# Engineering an Antibody Fv Against an ASCH Domain-Containing Protein

The target was an ASCH domain-containing protein from unclassified Chloroflexota, possibly represented here by a single domain. The site consisted mainly of β-strands bearing hydrophobic, polar and charged side chains, together with a short stretch of loop.

Target sequence: MAEAIVSPDGKLQITRHSIVYPTMGPKSVQGALKNLSTAPVSAEIVVEFYDEPGTPLGQSTGVFKDIAPGEIRLFDLWAERLPNMYEVESHKIISLRTIA

Starting antibody Fv: VH: EVQLQQSGAELVRPGASVKLSCTASGFDFTYYYIHWVKQRPEQGLEWIGRIFPYLGRLEYDPSFQGKATITADTSSNTAYLELSSLTSEDTAVYYCTREDFVEGPYLDYWGQGTSVTVSS VL: DIQMTQSPASLSASVGETVTITCRASGNIDNELAWYQQKQGKSPQLLVYNADDLADGVPSRFSGSGSGTQYSLKINSLQPEDFGSYYCQHYDNRLPWTFGGGTKLEVK

The two are predicted to dock like this:
Amino acid sequence: MAEAIVSPDGKLQITRHSIVYPTMGPKSVQGALKNLSTAPVSAEIVVEFYDEPGTPLGQSTGVFKDIAPGEIRLFDLWAERLPNMYEVESHKIISLRTIA
Amino acid sequence: EVQLQQSGAELVRPGASVKLSCTASGFDFTYYYIHWVKQRPEQGLEWIGRIFPYLGRLEYDPSFQGKATITADTSSNTAYLELSSLTSEDTAVYYCTREDFVEGPYLDYWGQGTSVTVSS
Amino acid sequence: DIQMTQSPASLSASVGETVTITCRASGNIDNELAWYQQKQGKSPQLLVYNADDLADGVPSRFSGSGSGTQYSLKINSLQPEDFGSYYCQHYDNRLPWTFGGGTKLEVK
């Protein structure tokens, strides 16, 4: 179940996120990020990746600057540079926050 | 209003290359996947691939590897499809289309199509 | 990759009739399926997404249904403007995305 995630300050929402199995390149987490506030904000998203038993394999961080009020933006965070990136089986959004 | 305006019809010779364009208006295409779809005369739709212009992220159906090259120019809000080493099998209408991602990743707006005719 | 098998390939029907078009996916696609309508000489247009959600402006006589690998598009009480071609497509998280072979819906 892809559940909505809201930042602690209530300004940002991830409305959709899932692992995608591309024809080329590493697996990724793709999703939609919305600015719920009335001013431009910048965002940081941190995703953690896991193998089939649930062992953490590493994290990917995305920075998204100057998201306009009400703007929805696609994000695409690669599972690259992880020790065992081909063993990725699941993910979790572990942080969503506004940044300066 | 969301629009995808495609370039005009092409009549080309076998073995040549052609580059088709798709210009977006009414949205910032930098943050959307733009897809290309082929439709041969009286045939169905074939997915060619997609590009995410912000990151230059590319996907191709394996059957179009080496035939199709998808690029984008964010300064002009324009995506491109280049087809190389043309044969009669490349005679088709080529559509660009936008992936919606708000409620799911499906194709919500389509360009008008560009007809490519390969004749000897 | 996931293949879509669409049937029938062609269908003749009269205005006022009810028709059903089906698609079968070669693997579970969890309702990540769209239907497109293409009228003669026009580009495709989104009709249904997520298997059973109507796109904006689509008349309620259209309905989508299904789950897993089996999906259907139903058109109740056909209107003259409904004739044309229909395509299903999966957008499962396993690429590539593929279309069904299409159904040409003709009058009479």

Numbering runs sequentially along each chain and follows no antibody convention. All structures and outcomes were computed, and none was measured in a laboratory. Each mutant was made from, and compared with, the best design so far, called the template.

## 1. Heavy-chain Tyr54

Mutating heavy-chain tyrosine 54 to methionine, in CDR-H2, was predicted to diminish binding. Tyrosine had only grazed target Val63, and methionine found no lasting partner. Elsewhere, heavy-chain Tyr33 and Phe52 lost contact with target Asp76, suggesting an indirect cost. The starting design remained the template.

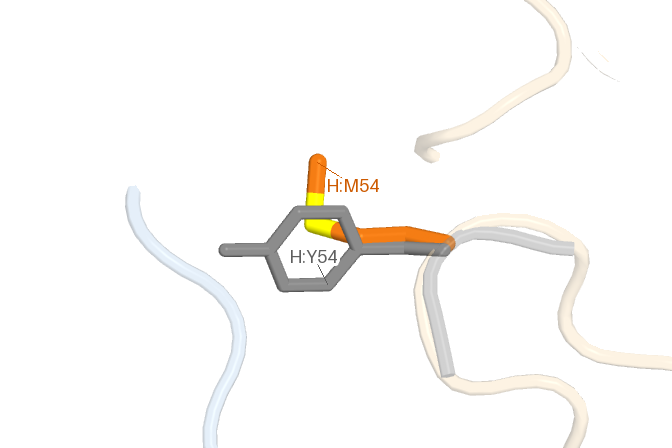
Heavy-chain tyrosine 54 (gray) to methionine (orange), with no target residue (blue in other close-ups) near enough to draw. These views use one predicted model apiece and draw its polar contacts as dashes; the text follows the consensus of the predictions, so the two can differ.

## 2. Heavy-chain Phe52

Changing heavy-chain phenylalanine 52 to leucine, in CDR-H2, was predicted to boost binding. Phenylalanine had rested against target Leu74 and Asp76, whereas leucine touched only Leu74. Heavy-chain Tyr31 also traded target Arg73 for Leu74 and Ile72, hydrogen-bonding to the latter's backbone. A smaller, still hydrophobic side chain may have fitted this surface better. This mutant became the template.

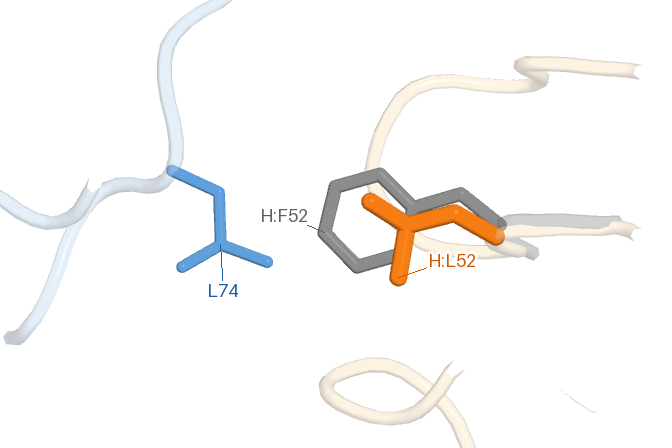
Heavy-chain phenylalanine 52 to leucine, beside target Leu74.

## 3. Heavy-chain Ile34

The mutation of heavy-chain isoleucine 34 to threonine, in CDR-H1, left predicted binding about the same. Neither side chain engaged the target consistently, and a new contact between heavy-chain Arg57 and target Asp76 brought no evident benefit. The template was retained.

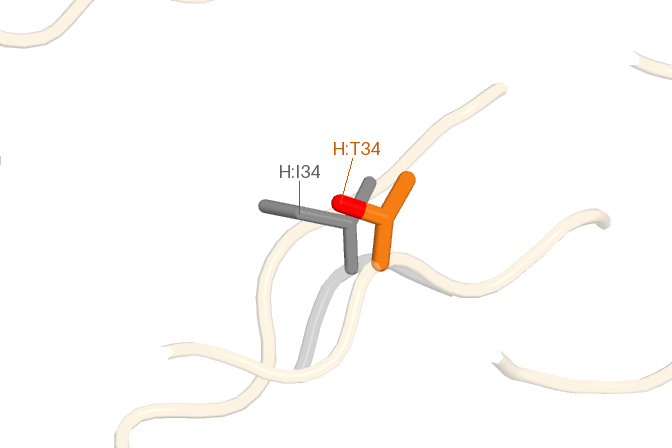
Heavy-chain isoleucine 34 to threonine, with no target residue nearby.

## 4. Heavy-chain Tyr33 and Val102, light-chain Leu95

This mutant combined heavy-chain tyrosine 33 to leucine (CDR-H1), heavy-chain valine 102 to threonine (CDR-H3) and light-chain leucine 95 to aspartate (CDR-L3). The predicted effect was strongly negative, and it was discarded.

Heavy-chain position 33 lost its hydrogen bond to target Gln30, while light-chain position 95 lost its backbone pairing with target Tyr21 and its packing against Pro22. The antibody shifted, and where valine had made only glancing contact, threonine met target Ala32 and Ile72 and formed a backbone hydrogen bond to Thr15. The losses apparently outweighed the gains, but no single mutation could be blamed.

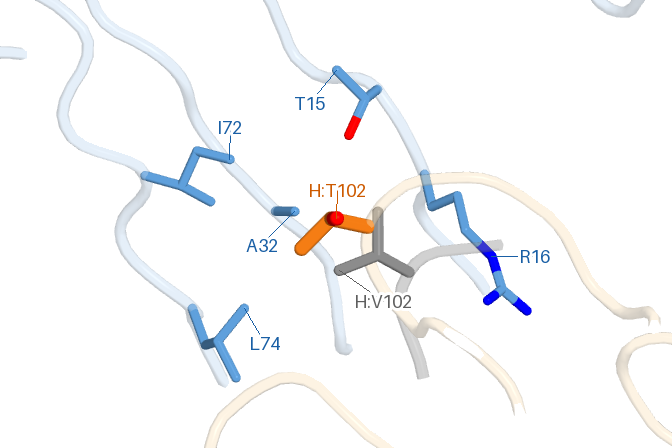
Heavy-chain valine 102 to threonine, among target Thr15, Arg16, Ala32, Ile72 and Leu74.

## 5. Heavy-chain Leu52

Converting heavy-chain leucine 52 to serine was expected to reduce affinity greatly. Packing against target Leu74 disappeared, and heavy-chain Tyr31 released target Ile72 and Leu74. Serine was probably too short and polar to cover this hydrophobic patch. Leucine stayed in the template.

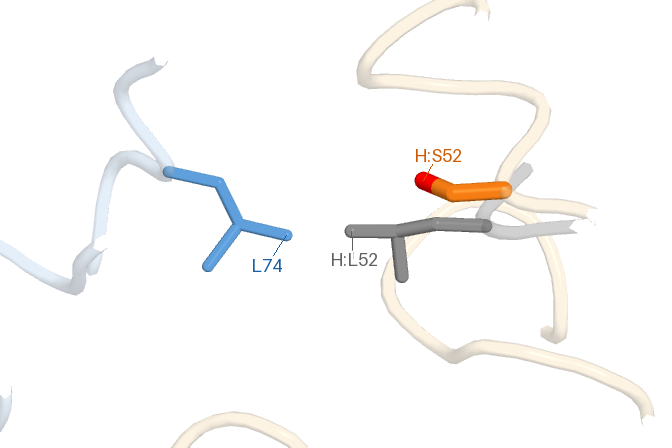
Heavy-chain leucine 52 to serine, with target Leu74.

## 6. Light-chain Trp97

For light-chain tryptophan 97 to tyrosine, in CDR-L3, the predicted effect was positive. Neither ring made sustained contact with the target. Nearby, however, light-chain Arg94 gained a salt bridge to target Glu89, and light-chain Asn93 exchanged contacts with target Ile19 and Tyr21 for a hydrogen bond to Ser18 and packing against Val20. The smaller ring may have let the loop settle differently. The mutation joined the template.

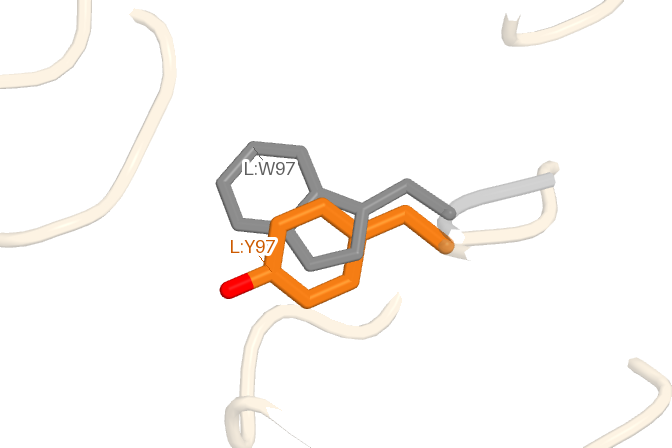
Light-chain tryptophan 97 to tyrosine, with no target residue in range.

## 7. Heavy-chain Val102, light-chain Arg94 and Leu95

Together, heavy-chain valine 102 to isoleucine, light-chain arginine 94 to serine and light-chain leucine 95 to tyrosine were predicted to diminish binding sharply. Isoleucine touched target Leu74 where valine had touched Ala32. In CDR-L3, serine lost the salt bridge to target Glu89 and most contact with Tyr21, while tyrosine gave up target Pro22 and the backbone pairing with Tyr21 to lie against Thr23. Disruption of this loop was a plausible cause, though the mutations were not separated. None was kept.

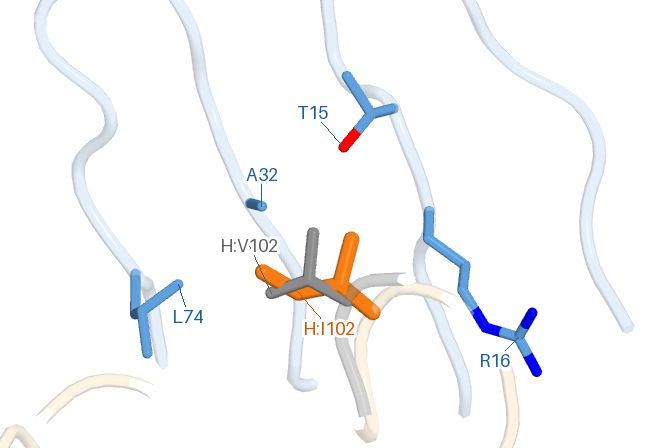
Heavy-chain valine 102 to isoleucine, near target Thr15, Arg16, Ala32 and Leu74.

## 8. Light-chain Pro96

Mutating light-chain proline 96 to tyrosine, in CDR-L3, was expected to reduce affinity severely. Proline had nestled against target Thr23, a contact that tyrosine did not maintain and that heavy-chain Pro62 also lost. Because proline restricts backbone rotation, it may have shaped the loop as well as supplying a compact contact surface. The template was unchanged.

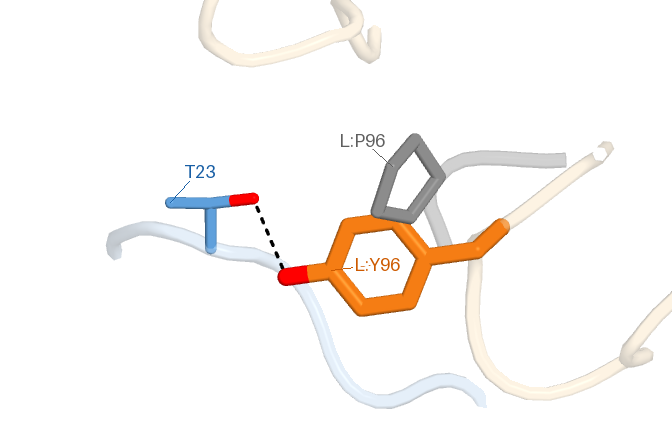
Light-chain proline 96 to tyrosine, beside target Thr23.

## 9. Heavy-chain Asp100

With heavy-chain aspartate 100 to asparagine, in CDR-H3, the predicted effect was essentially neutral. Neither the charged residue nor its amide counterpart held the target. Heavy-chain Tyr31 moved from target Ile72 to Arg73, and heavy-chain Tyr33 from target Gln30 to Leu74 and Asp76, apparently an even exchange. The template stood.

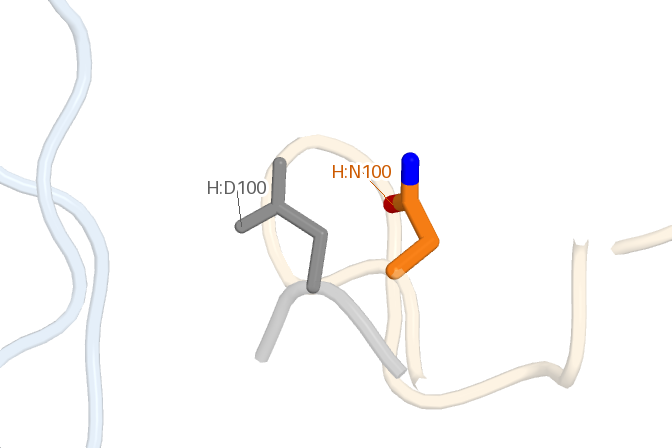
Heavy-chain aspartate 100 to asparagine, with no target residue close by.

## 10. Heavy-chain Leu55

Changing heavy-chain leucine 55 to tyrosine, in CDR-H2, had a negative predicted effect. Leucine had lain along target Leu74, Phe75 and Asp76, whereas tyrosine met Asp76 and Trp78 as the antibody repositioned. The larger ring may have fitted less well against the hydrophobic part of that strand, and the mutant was set aside.

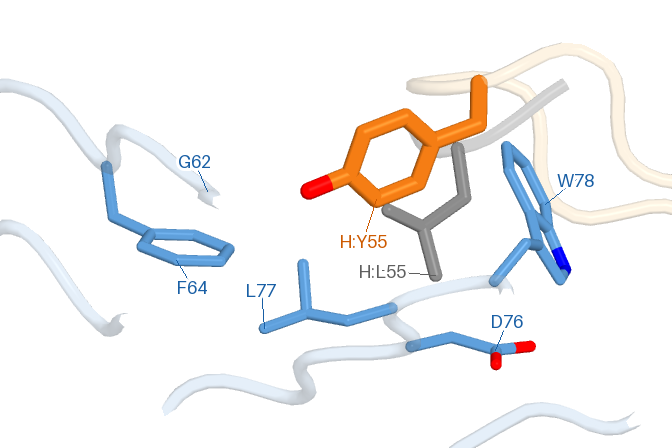
Heavy-chain leucine 55 to tyrosine, with target Gly62, Phe64, Asp76, Leu77 and Trp78.

## 11. Heavy-chain Ile34

Repeated on the template carrying light-chain Tyr97, heavy-chain isoleucine 34 to threonine again made little difference to predicted affinity. The position still lacked a target partner, although heavy-chain Leu55 now reached target Gln30 and heavy-chain Pro105 reached target Arg16. The template did not change.

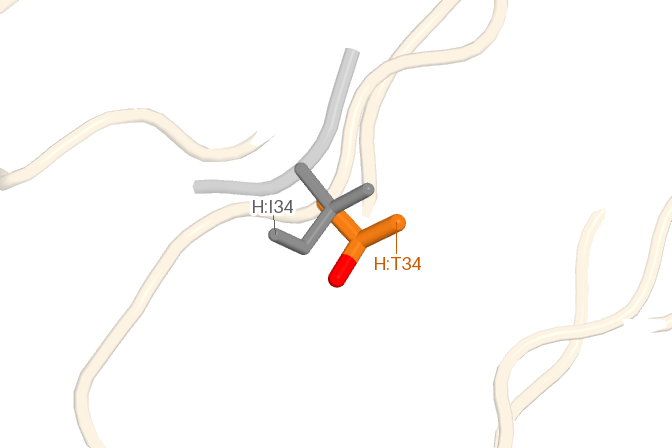
Heavy-chain isoleucine 34 to threonine, with no target residue near enough to show.

## 12. Heavy-chain Arg50

The mutation of heavy-chain arginine 50 to tyrosine, in CDR-H2, was predicted to diminish binding greatly. Both residues merely brushed target Val20. Light-chain Asn93 swapped target Ser18 and Val20 for a hydrogen bond to the Ile19 backbone, but the contacts did not explain so large a loss. Arginine was retained.

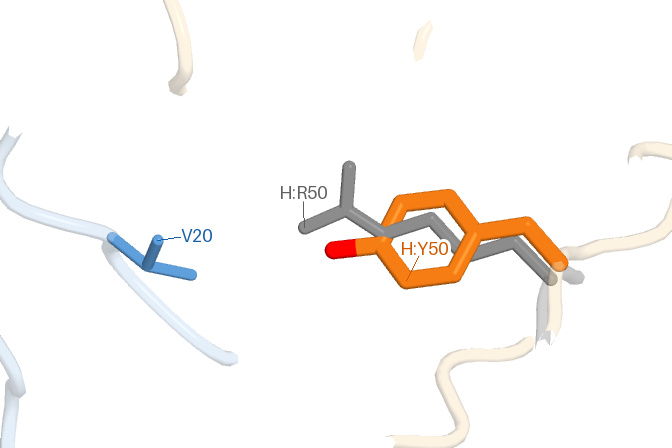
Heavy-chain arginine 50 to tyrosine, near target Val20.

## 13. Heavy-chain Tyr54 and Leu55, light-chain Leu95

Combining heavy-chain tyrosine 54 to aspartate, heavy-chain leucine 55 to arginine and light-chain leucine 95 to isoleucine was expected to reduce affinity drastically. Both heavy-chain positions lost target Leu74, although arginine reached Trp78 and hydrogen-bonded to the Asp76 backbone. Isoleucine kept neither the backbone pairing with target Tyr21 nor the contact with Pro22. Charges beside a hydrophobic patch and β-branching in CDR-L3 could each have contributed. The mutant was dropped.

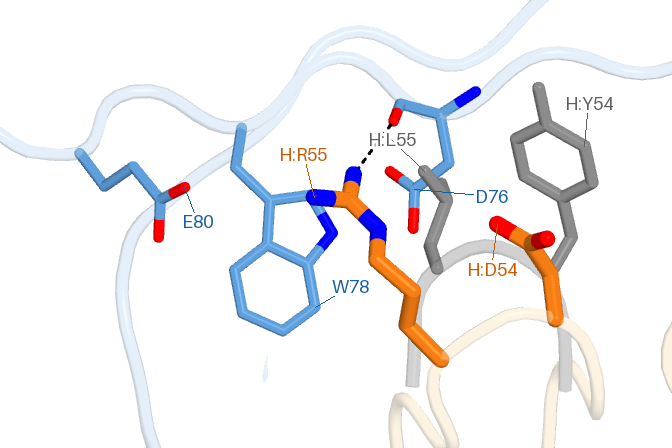
Heavy-chain leucine 55 to arginine and tyrosine 54 to aspartate, with target Asp76, Trp78 and Glu80.

## 14. Heavy-chain Phe29, Ile34 and Asp100

Three heavy-chain mutations, phenylalanine 29 to serine and isoleucine 34 to threonine in CDR-H1 plus aspartate 100 to asparagine in CDR-H3, were together expected to enhance affinity. None of these positions contacted the target consistently, before or after, yet the antibody changed its placement.

Heavy-chain Tyr31 and Tyr33 switched partners as they had in mutants 9 and 10, so that switch alone could not explain the gain. Two of the mutations had been neutral singly, but serine was never tested alone, leaving open whether it or the combination was responsible. All three entered the template.

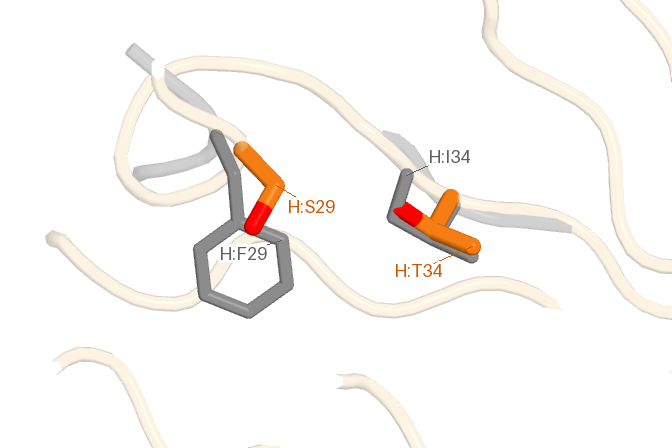
Heavy-chain phenylalanine 29 to serine and isoleucine 34 to threonine, with no target residue nearby.

## 15. Heavy-chain Leu52

For heavy-chain leucine 52 to threonine, the predicted effect was strongly negative. Packing against target Leu74 dwindled to a faint touch, and heavy-chain Leu55 lost target Phe64. Like serine, threonine probably offered too little reach and nonpolar surface. The template kept leucine.

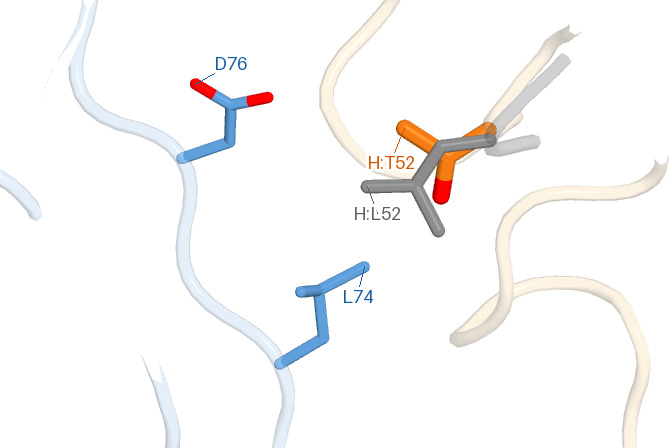
Heavy-chain leucine 52 to threonine, beside target Leu74 and Asp76.

## The resulting design and its lessons

The best design was mutant 14: VH: EVQLQQSGAELVRPGASVKLSCTASGFDSTYYYTHWVKQRPEQGLEWIGRILPYLGRLEYDPSFQGKATITADTSSNTAYLELSSLTSEDTAVYYCTRENFVEGPYLDYWGQGTSVTVSS VL: DIQMTQSPASLSASVGETVTITCRASGNIDNELAWYQQKQGKSPQLLVYNADDLADGVPSRFSGSGSGTQYSLKINSLQPEDFGSYYCQHYDNRLPYTFGGGTKLEVK

It carried heavy-chain Ser29, Thr34, Leu52 and Asn100 and light-chain Tyr97. Its interface was modelled with confidence, and it was predicted to bind far better than the starting design. Of the new residues, only heavy-chain Leu52 consistently touched the target, suggesting that the other gains were indirect.

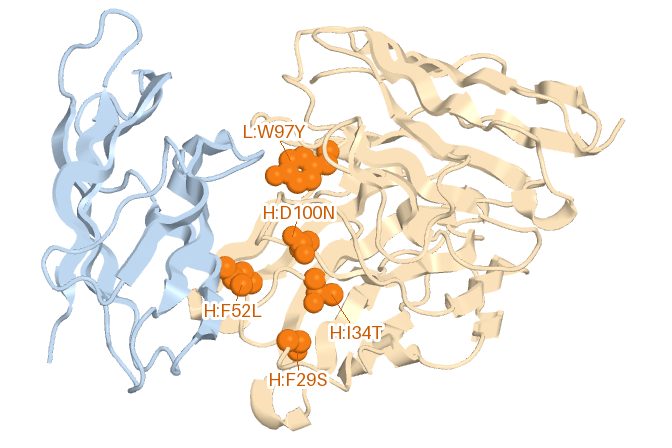
The final complex, with the target pale blue, the antibody pale orange and the mutated side chains as orange spheres.

The predictions favored hydrophobic cover over the target strand around Leu74, supplied by heavy-chain Tyr31, Tyr33, Leu52, Tyr54, Leu55 and Phe101. Leucine outperformed both larger and smaller residues at heavy-chain position 52, and tyrosine at 55. Polar contacts accompanied this cover: heavy-chain Tyr33 and Arg57 hydrogen-bonded to target Asp76, and heavy-chain Arg50 to target Gln30.

Along target Tyr21 to Met24, the models favored backbone pairing through light-chain Asn93 and Leu95, compact packing by light-chain Pro96, and support from the heavy-chain framework. Tyrosine was preferred to tryptophan at light-chain position 97.

The predictions argued against small polar residues at heavy-chain 52, and against tyrosine at heavy-chain 50 or 55 or light-chain 96. They also suggested preserving light-chain Leu95: although it was never mutated alone, every mutant replacing it lost its backbone pairing and fared far worse.